Sequence Variants of a Nanobody Designed Against an LprI-like Protein

The target was the lysozyme inhibitor LprI-like N-terminal domain-containing protein.

Target sequence: MRLAISVMLSLTAFWSNSVLAQGYSDEYNKCLNTSYGEIGTIKKCVEKELKNQEKLLNKAYKGYINKNVVNQSSIEQQHKLWLNRVDQKCYLKVTSAYMAVKQFKCVLEMTIERTYYYQTK

Starting nanobody, numbered sequentially along the chain: EVQLVESGGGVVQPGRSLRLSCAASGFISFVDILSWVRQAPGKGLEWIGDIRASGNTNYNPSLKSLVTISRDDSTNTLYLQMNSLRAEDTAIYYCAKPDWGRLREFDLWGKGTLVTVSS

Folding the sequences together gives this model.
Amino acid sequence: MRLAISVMLSLTAFWSNSVLAQGYSDEYNKCLNTSYGEIGTIKKCVEKELKNQEKLLNKAYKGYINKNVVNQSSIEQQHKLWLNRVDQKCYLKVTSAYMAVKQFKCVLEMTIERTYYYQTK
Amino acid sequence: EVQLVESGGGVVQPGRSLRLSCAASGFISFVDILSWVRQAPGKGLEWIGDIRASGNTNYNPSLKSLVTISRDDSTNTLYLQMNSLRAEDTAIYYCAKPDWGRLREFDLWGKGTLVTVSS
Repeated sequence: MRLAISVMLSLTAFWSNSVLAQGYSDEYNKCLNTSYGEIGTIKKCVEKELKNQEKLLNKAYKGYINKNVVNQSSIEQQHKLWLNRVDQKCYLKVTSAYMAVKQFKCVLEMTIERTYYYQTK
Repeated sequence: EVQLVESGGGVVQPGRSLRLSCAASGFISFVDILSWVRQAPGKGLEWIGDIRASGNTNYNPSLKSLVTISRDDSTNTLYLQMNSLRAEDTAIYYCAKPDWGRLREFDLWGKGTLVTVSS
């Protein structure tokens, strides 16, 4: 019983951490897997996932503010600074569809990380 | 399915100020760079400036002392404040959105709002 509880917690933690650490939806992975390398389809997959991840970020951000109402102004300023870091890290001059996809995958990674930050603080 | 609608144009006297608005209906992602562009009669398109979700702005160097771009994310509205208007500022003013981070081309334009500066 106690050993099985430990194993159950490990599996549950792995399930939860695996999903949160990867962060991408099953729909996104399926979209990529059925794109057959076609860049226009891949761009649509990335665009849809970015909209999904932005919604999750906004929910987590609002939840974080609600837990820290006294610090709302400071949190809003830090969020703007994070947006500036996304601009600096991910937005380069784009000259091809491949570079556009690379840029927005960079944005996706930063968005997933920031969502996790808001959910765990 | 995003639509951009400019407003606030009209006839103004030289030296006055005017604020234009661009209302966005539909989802504007934080990765979108929103721009103001104008076209004077018989002239080509002139880029005025842009703004990012971070609040960072970039301006046409020839206009930067005369204009301010801002955004209100709660209302999905982009603003262009123009000061010390001159006859040469007479133009149709457009807001524009590139396809999700494409800085070279604008895929979505509003219908424009006419500003006439006349003495």

All structures and binding effects described here were predicted by computation, and none was measured experimentally.

The first variant carried Phe27→Tyr in the nanobody's CDR1, where phenylalanine lay against target Glu54. Predicted binding was essentially unchanged, and the starting design remained the current lead. Tyrosine contacted target Lys51 and Glu54 and hydrogen-bonded to the latter, without evident benefit.

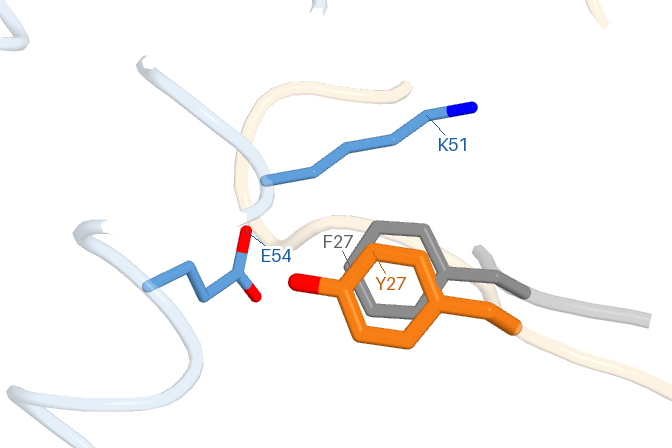
Phe27→Tyr beside target Lys51 and Glu54, with the old side chain in gray, the new one in orange and target residues in blue. Each close-up shows one of several predicted models, with close polar atoms joined by dashes; the discussion ignores those that don't recur across predictions.

Phe30→Ile altered a CDR1 residue that packed against target Glu54, Trp82, Leu83 and Val107, its backbone hydrogen-bonded to Glu54. The modelled interface improved greatly, and this variant became the current lead. Isoleucine kept the same partners, so the contacts alone did not explain the gain. A compact aliphatic side chain may have fitted this largely hydrophobic site better than a ring.

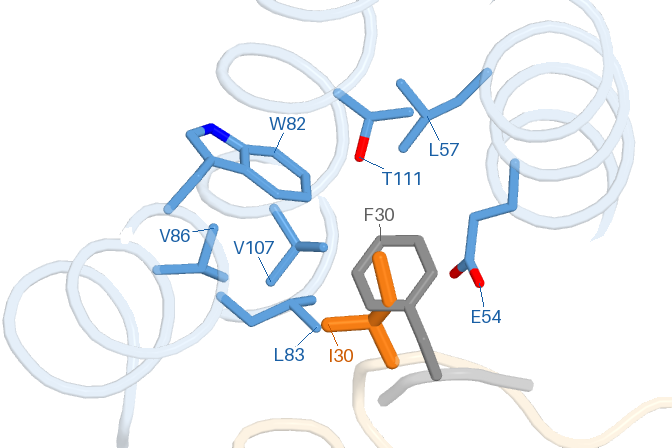
Phe30→Ile among target residues including Glu54, Trp82, Leu83 and Val107.

In CDR2, Arg52→Gln replaced an arginine that formed a salt bridge with target Asp87 and rested against Tyr91. The variant was predicted to bind more weakly and was set aside. Glutamine still touched Asp87, but lost the charge pairing and the Tyr91 contact, which probably accounted for the decline.

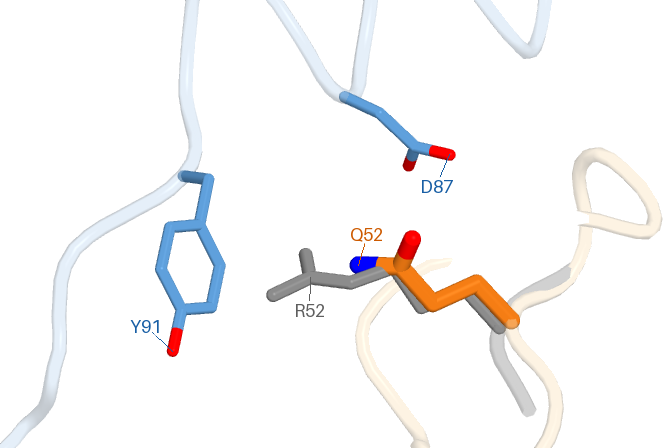
Arg52→Gln with target Asp87 and Tyr91.

Leu103→Pro changed a CDR3 residue in contact with target Lys43 and Ala97. Predicted binding stayed about level, and leucine was retained. Proline only grazed target Val94, suggesting that the leucine contacts contributed little.

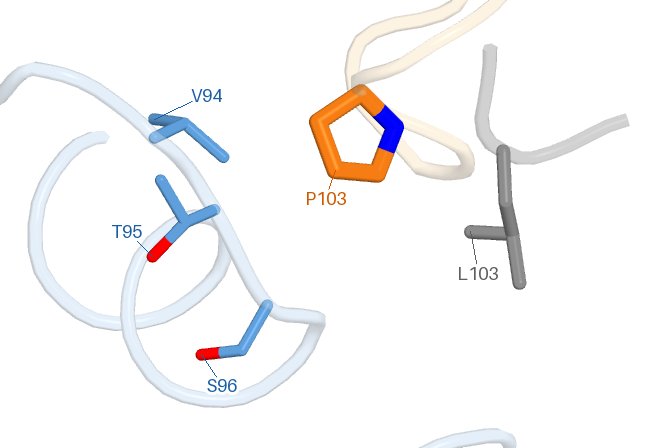
Leu103→Pro near target Val94, Thr95 and Ser96, with the earlier binder superimposed on the new pose.

Ile30→Tyr placed a phenolic ring where isoleucine met target Glu54, Trp82, Leu83 and Val107. The modelled interface deteriorated sharply, so isoleucine stayed. Tyrosine reached target Leu57 but lost Val107, and the nanobody shifted. Its Ala53 now touched target Leu83, while its Val31 left target Phe104 and its Ser54 lost a hydrogen bond to target Asp87. Together with the phenylalanine result, this suggested a site too confined for aromatic rings.

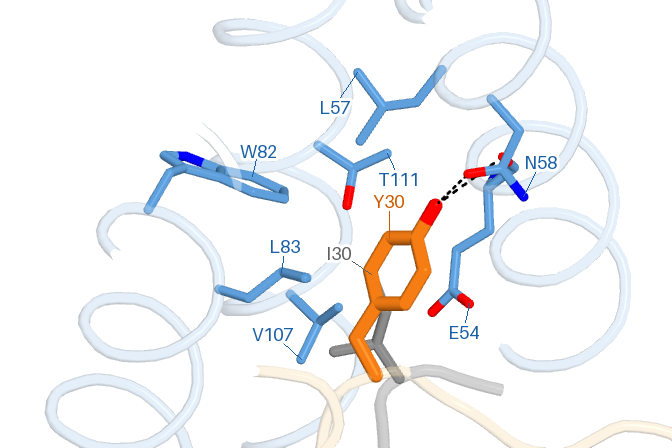
Ile30→Tyr among target residues including Glu54, Leu57, Trp82, Leu83 and Val107.

At the neighbouring position, Val31→Pro replaced a side chain nestled against target Leu50, Phe104 and Val107. By the model, this variant was far less likely to bind, and it was dropped. No reliable bound arrangement emerged. Proline, which restricts the backbone and lacks an amide hydrogen, may have distorted CDR1 at this hydrophobic patch.

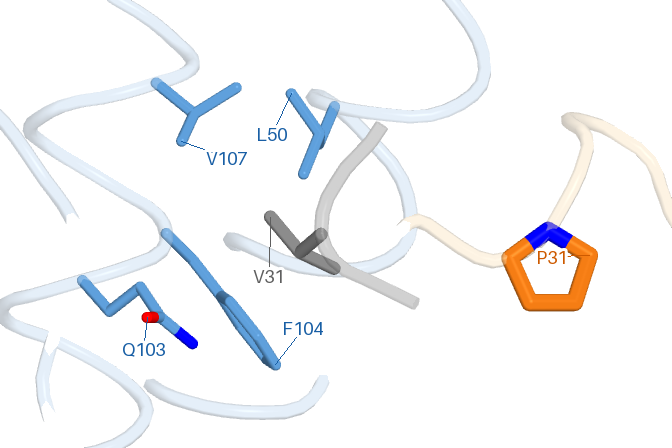
Val31→Pro superimposed on the earlier pose, with target Leu50, Gln103, Phe104 and Val107.

Arg52→Asn substituted a short amide for the arginine that engaged target Asp87 and Tyr91. Predicted binding was much weaker than for the current lead, which kept arginine. The variant could not be placed on the target with confidence. Asparagine is neutral like glutamine but shorter, so it plausibly sacrificed reach as well as charge.

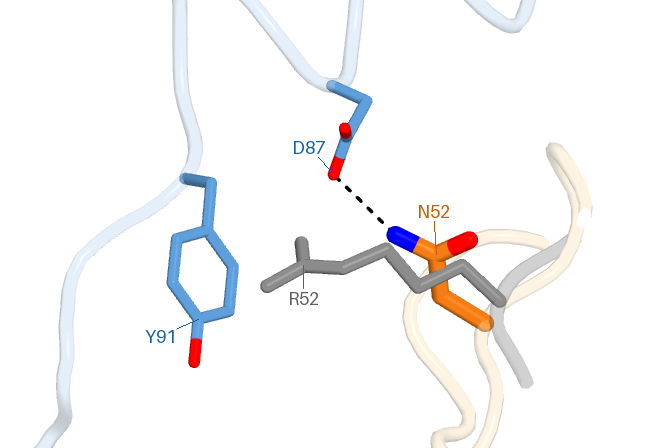
Arg52→Asn with target Asp87 and Tyr91.

Ser54→Trp enlarged a CDR2 residue that touched target Leu83 and hydrogen-bonded to Asp87. This variant was predicted to bind far more weakly and was not retained. Tryptophan spread over target Lys80, Leu83, Asn84 and Asp87 without that hydrogen bond. Nanobody Val31 and Arg52 lost contact with target Leu50 and Tyr91, respectively, and nanobody Asn56 lost its hydrogen bond to target Asn84. The bulky ring probably kept the surrounding residues from seating closely.

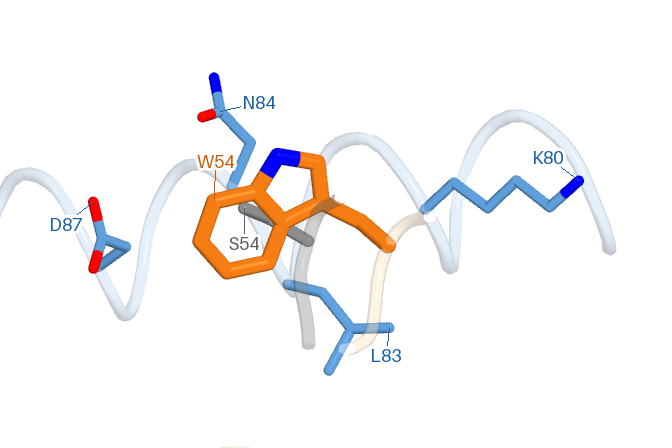
Ser54→Trp with target Lys80, Leu83, Asn84 and Asp87.

Phe27→Asp put an acid in place of the ring that, in the current lead, lay against target Lys51 and Glu54. The model made binding much less likely, and phenylalanine was kept. With no dependable pose, the cause was uncertain, but lost packing and repulsion from Glu54 were both plausible.

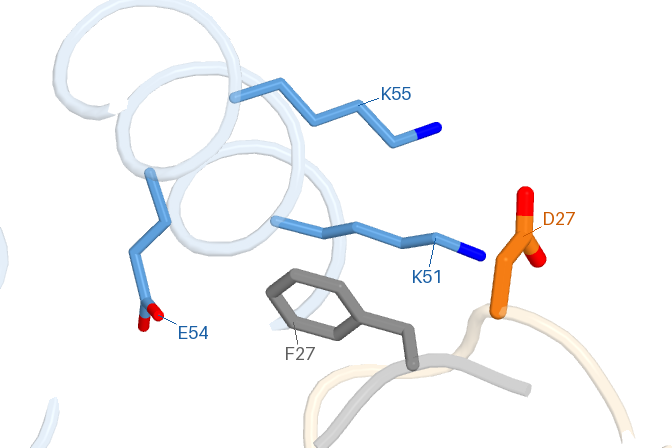
Phe27→Asp superimposed on the earlier pose, with target Lys51, Glu54 and Lys55.

Ser54→Thr added a methyl group to the serine that contacted target Leu83 and Asp87. The modelled interface deteriorated greatly, leaving the current lead in place. Threonine touched target Leu83 and Asn84 but made no hydrogen bond to Asp87. As with tryptophan, added bulk was a likely cause, with even one branch apparently difficult to accommodate.

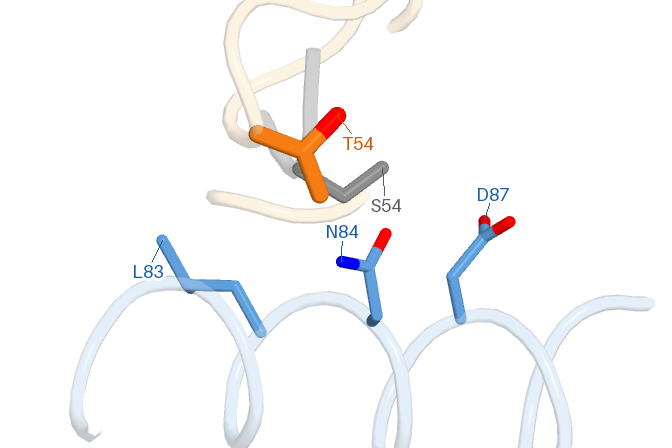
Ser54→Thr with target Leu83, Asn84 and Asp87.

Glu105→Tyr altered a CDR3 position that had no persistent contact with the target. There was no appreciable change in predicted binding, and the mutation was not adopted. Tyrosine likewise found no stable partner, consistent with a position outside the interface.

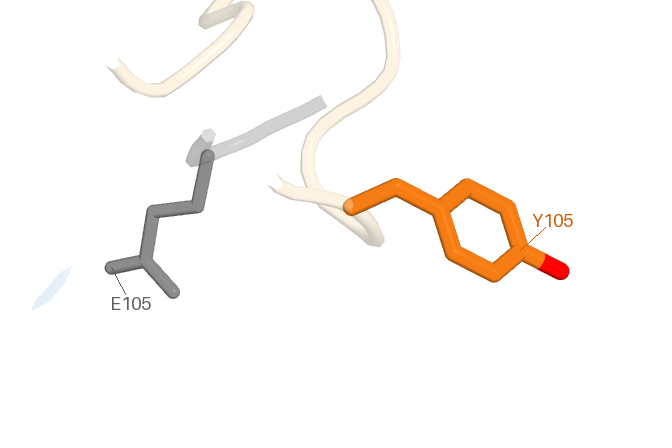
Glu105→Tyr, with the earlier binder superimposed on the new pose and no target residue close enough to show.

In CDR1, Ser29→Asn replaced a hydroxyl that hydrogen-bonded to target Glu54. Much weaker binding was predicted, and serine remained. The complex could not be modelled confidently. The larger amide may have been unable to reproduce serine's close approach to the carboxylate.

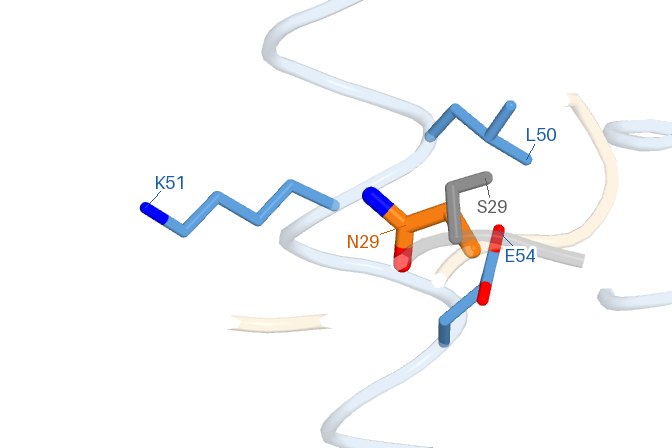
Ser29→Asn superimposed on the earlier pose, with target Leu50, Lys51 and Glu54.

Gly101→Ser added a side chain to a CDR3 residue that only brushed target Lys43 and Glu47. The variant was predicted to bind more tightly and became the current lead, now carrying Ile30 and Ser101. Serine made only marginal contact with Lys43 in this model, too little to explain the gain. It may instead have steadied the loop by limiting backbone freedom.

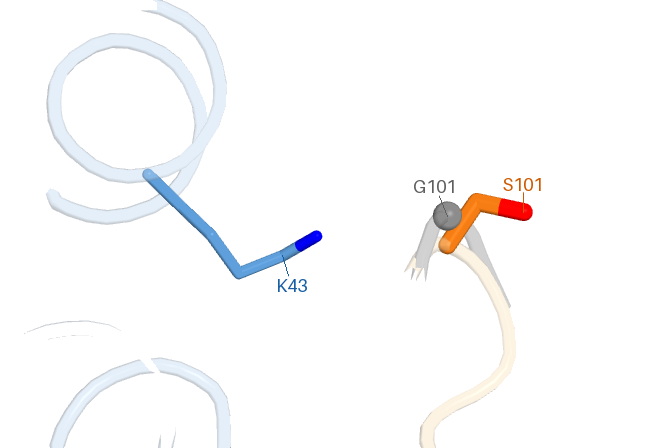
Gly101→Ser beside target Lys43.

Pro98→Ser changed a residue near the base of CDR3 that made no sustained target contact. Predicted binding was stronger, and this variant took over as the current lead. Serine itself had no steady target partner either, but nanobody Trp100 gained packing against target Cys90 and Tyr91 while losing its Val94 contact and a backbone hydrogen bond to Lys43. Nanobody Ser54 also left target Leu83, and nanobody Asp99 approached the like-charged target Glu47. Removing the proline constraint may have let Trp100 settle well enough to outweigh these costs.

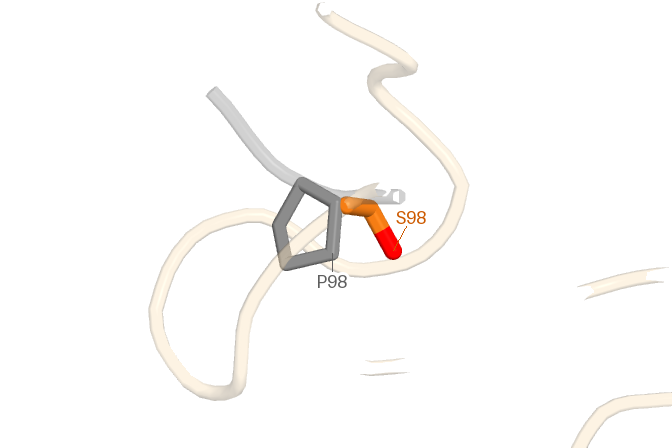
Pro98→Ser, with no target residue close enough to show.

Arg102→Ser removed a positive charge in CDR3 that sat near the likewise positive target Lys43. By the model, binding was about as likely as before, and arginine stayed. Serine made no lasting target contact, and nanobody Ser54 lost its hydrogen bond to target Asp87. Any relief of repulsion was apparently small or offset elsewhere.

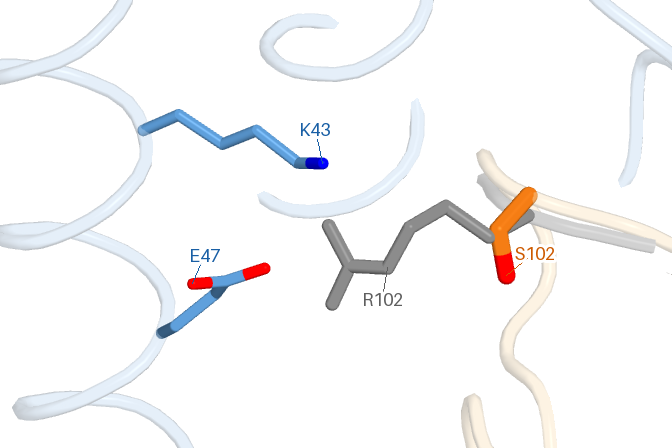
Arg102→Ser with target Lys43 and Glu47.

Ser54→Gly deleted the side chain that touched and hydrogen-bonded to target Asp87. The modelled interface neither improved nor deteriorated appreciably, so serine was retained. Glycine formed a backbone hydrogen bond to target Asn84 instead. Set beside threonine and tryptophan, this suggested that small size mattered more here than the particular bond to Asp87.

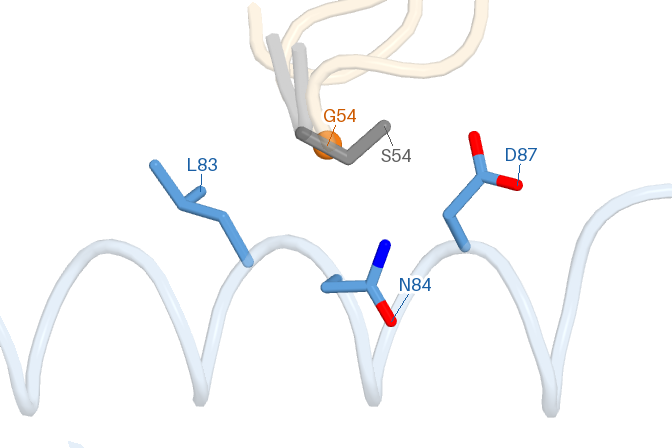
Ser54→Gly with target Leu83, Asn84 and Asp87.

Leu103→Phe enlarged a residue that, in the current lead, only skimmed target Tyr91 and Lys93. Predicted binding was much the same, and the mutation was not carried forward. The ring lay against Lys93, but as with proline, the position seemed too peripheral to matter.

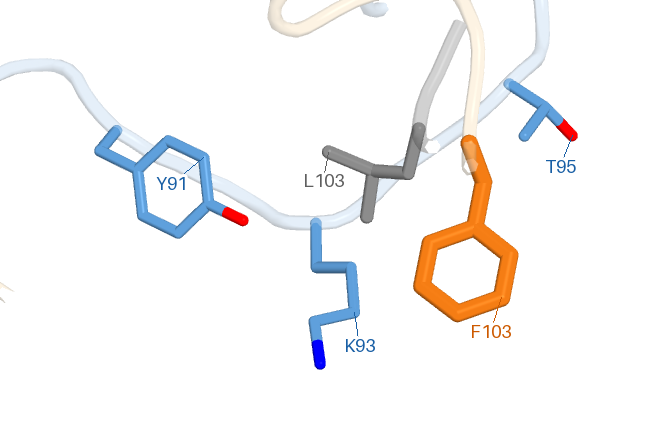
Leu103→Phe with target Tyr91, Lys93 and Thr95.

The best design overall combined Phe30→Ile, Gly101→Ser and Pro98→Ser. Its interface was modelled with confidence, and its predicted binding was far stronger than that of the starting nanobody.

Final sequence: EVQLVESGGGVVQPGRSLRLSCAASGFISIVDILSWVRQAPGKGLEWIGDIRASGNTNYNPSLKSLVTISRDDSTNTLYLQMNSLRAEDTAIYYCAKSDWSRLREFDLWGKGTLVTVSS

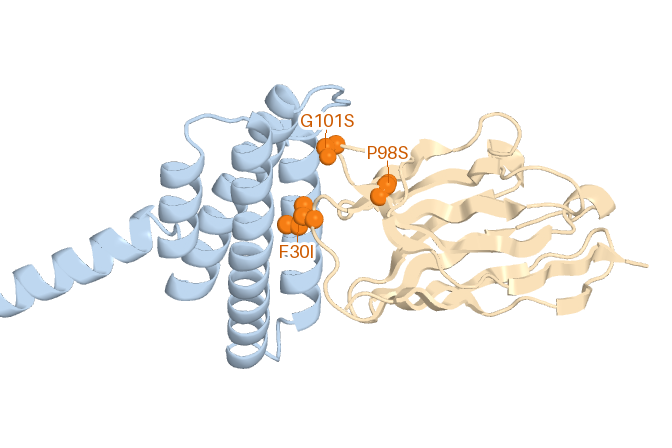
The whole final complex, with the target in pale blue, the nanobody in pale orange and side chains that differ from the start as orange spheres.

Against this target, the predictions favored a CDR1 that set compact aliphatic side chains on the hydrophobic surface of the helices, with Ile30 against target Trp82, Leu83 and Val107, and Val31 against target Leu50, Phe104 and Val107. Target Glu54 was held by hydrogen bonds from nanobody Ser29 and the Ile30 backbone, beside an aromatic residue at position 27. In CDR2, they favored a long, positive side chain at position 52, where arginine paired with target Asp87, and serine or glycine at position 54. Nanobody Asn56, which was never varied, hydrogen-bonded to target Asn84 and Asp87.

In CDR3, the models preferred serine at positions 98 and 101. In the final complex, Ser101 hydrogen-bonded to target Lys43 and touched Phe104, while the unvaried nanobody Trp100 covered target Cys90, Tyr91, Gln103, Phe104 and Val107. The mutations tried at nanobody positions 102, 103 and 105 made little difference. The predictions argued against an acid at position 27, asparagine at 29, aromatic rings at 30, proline at 31, neutral amides at 52 and side chains bulkier than serine at 54.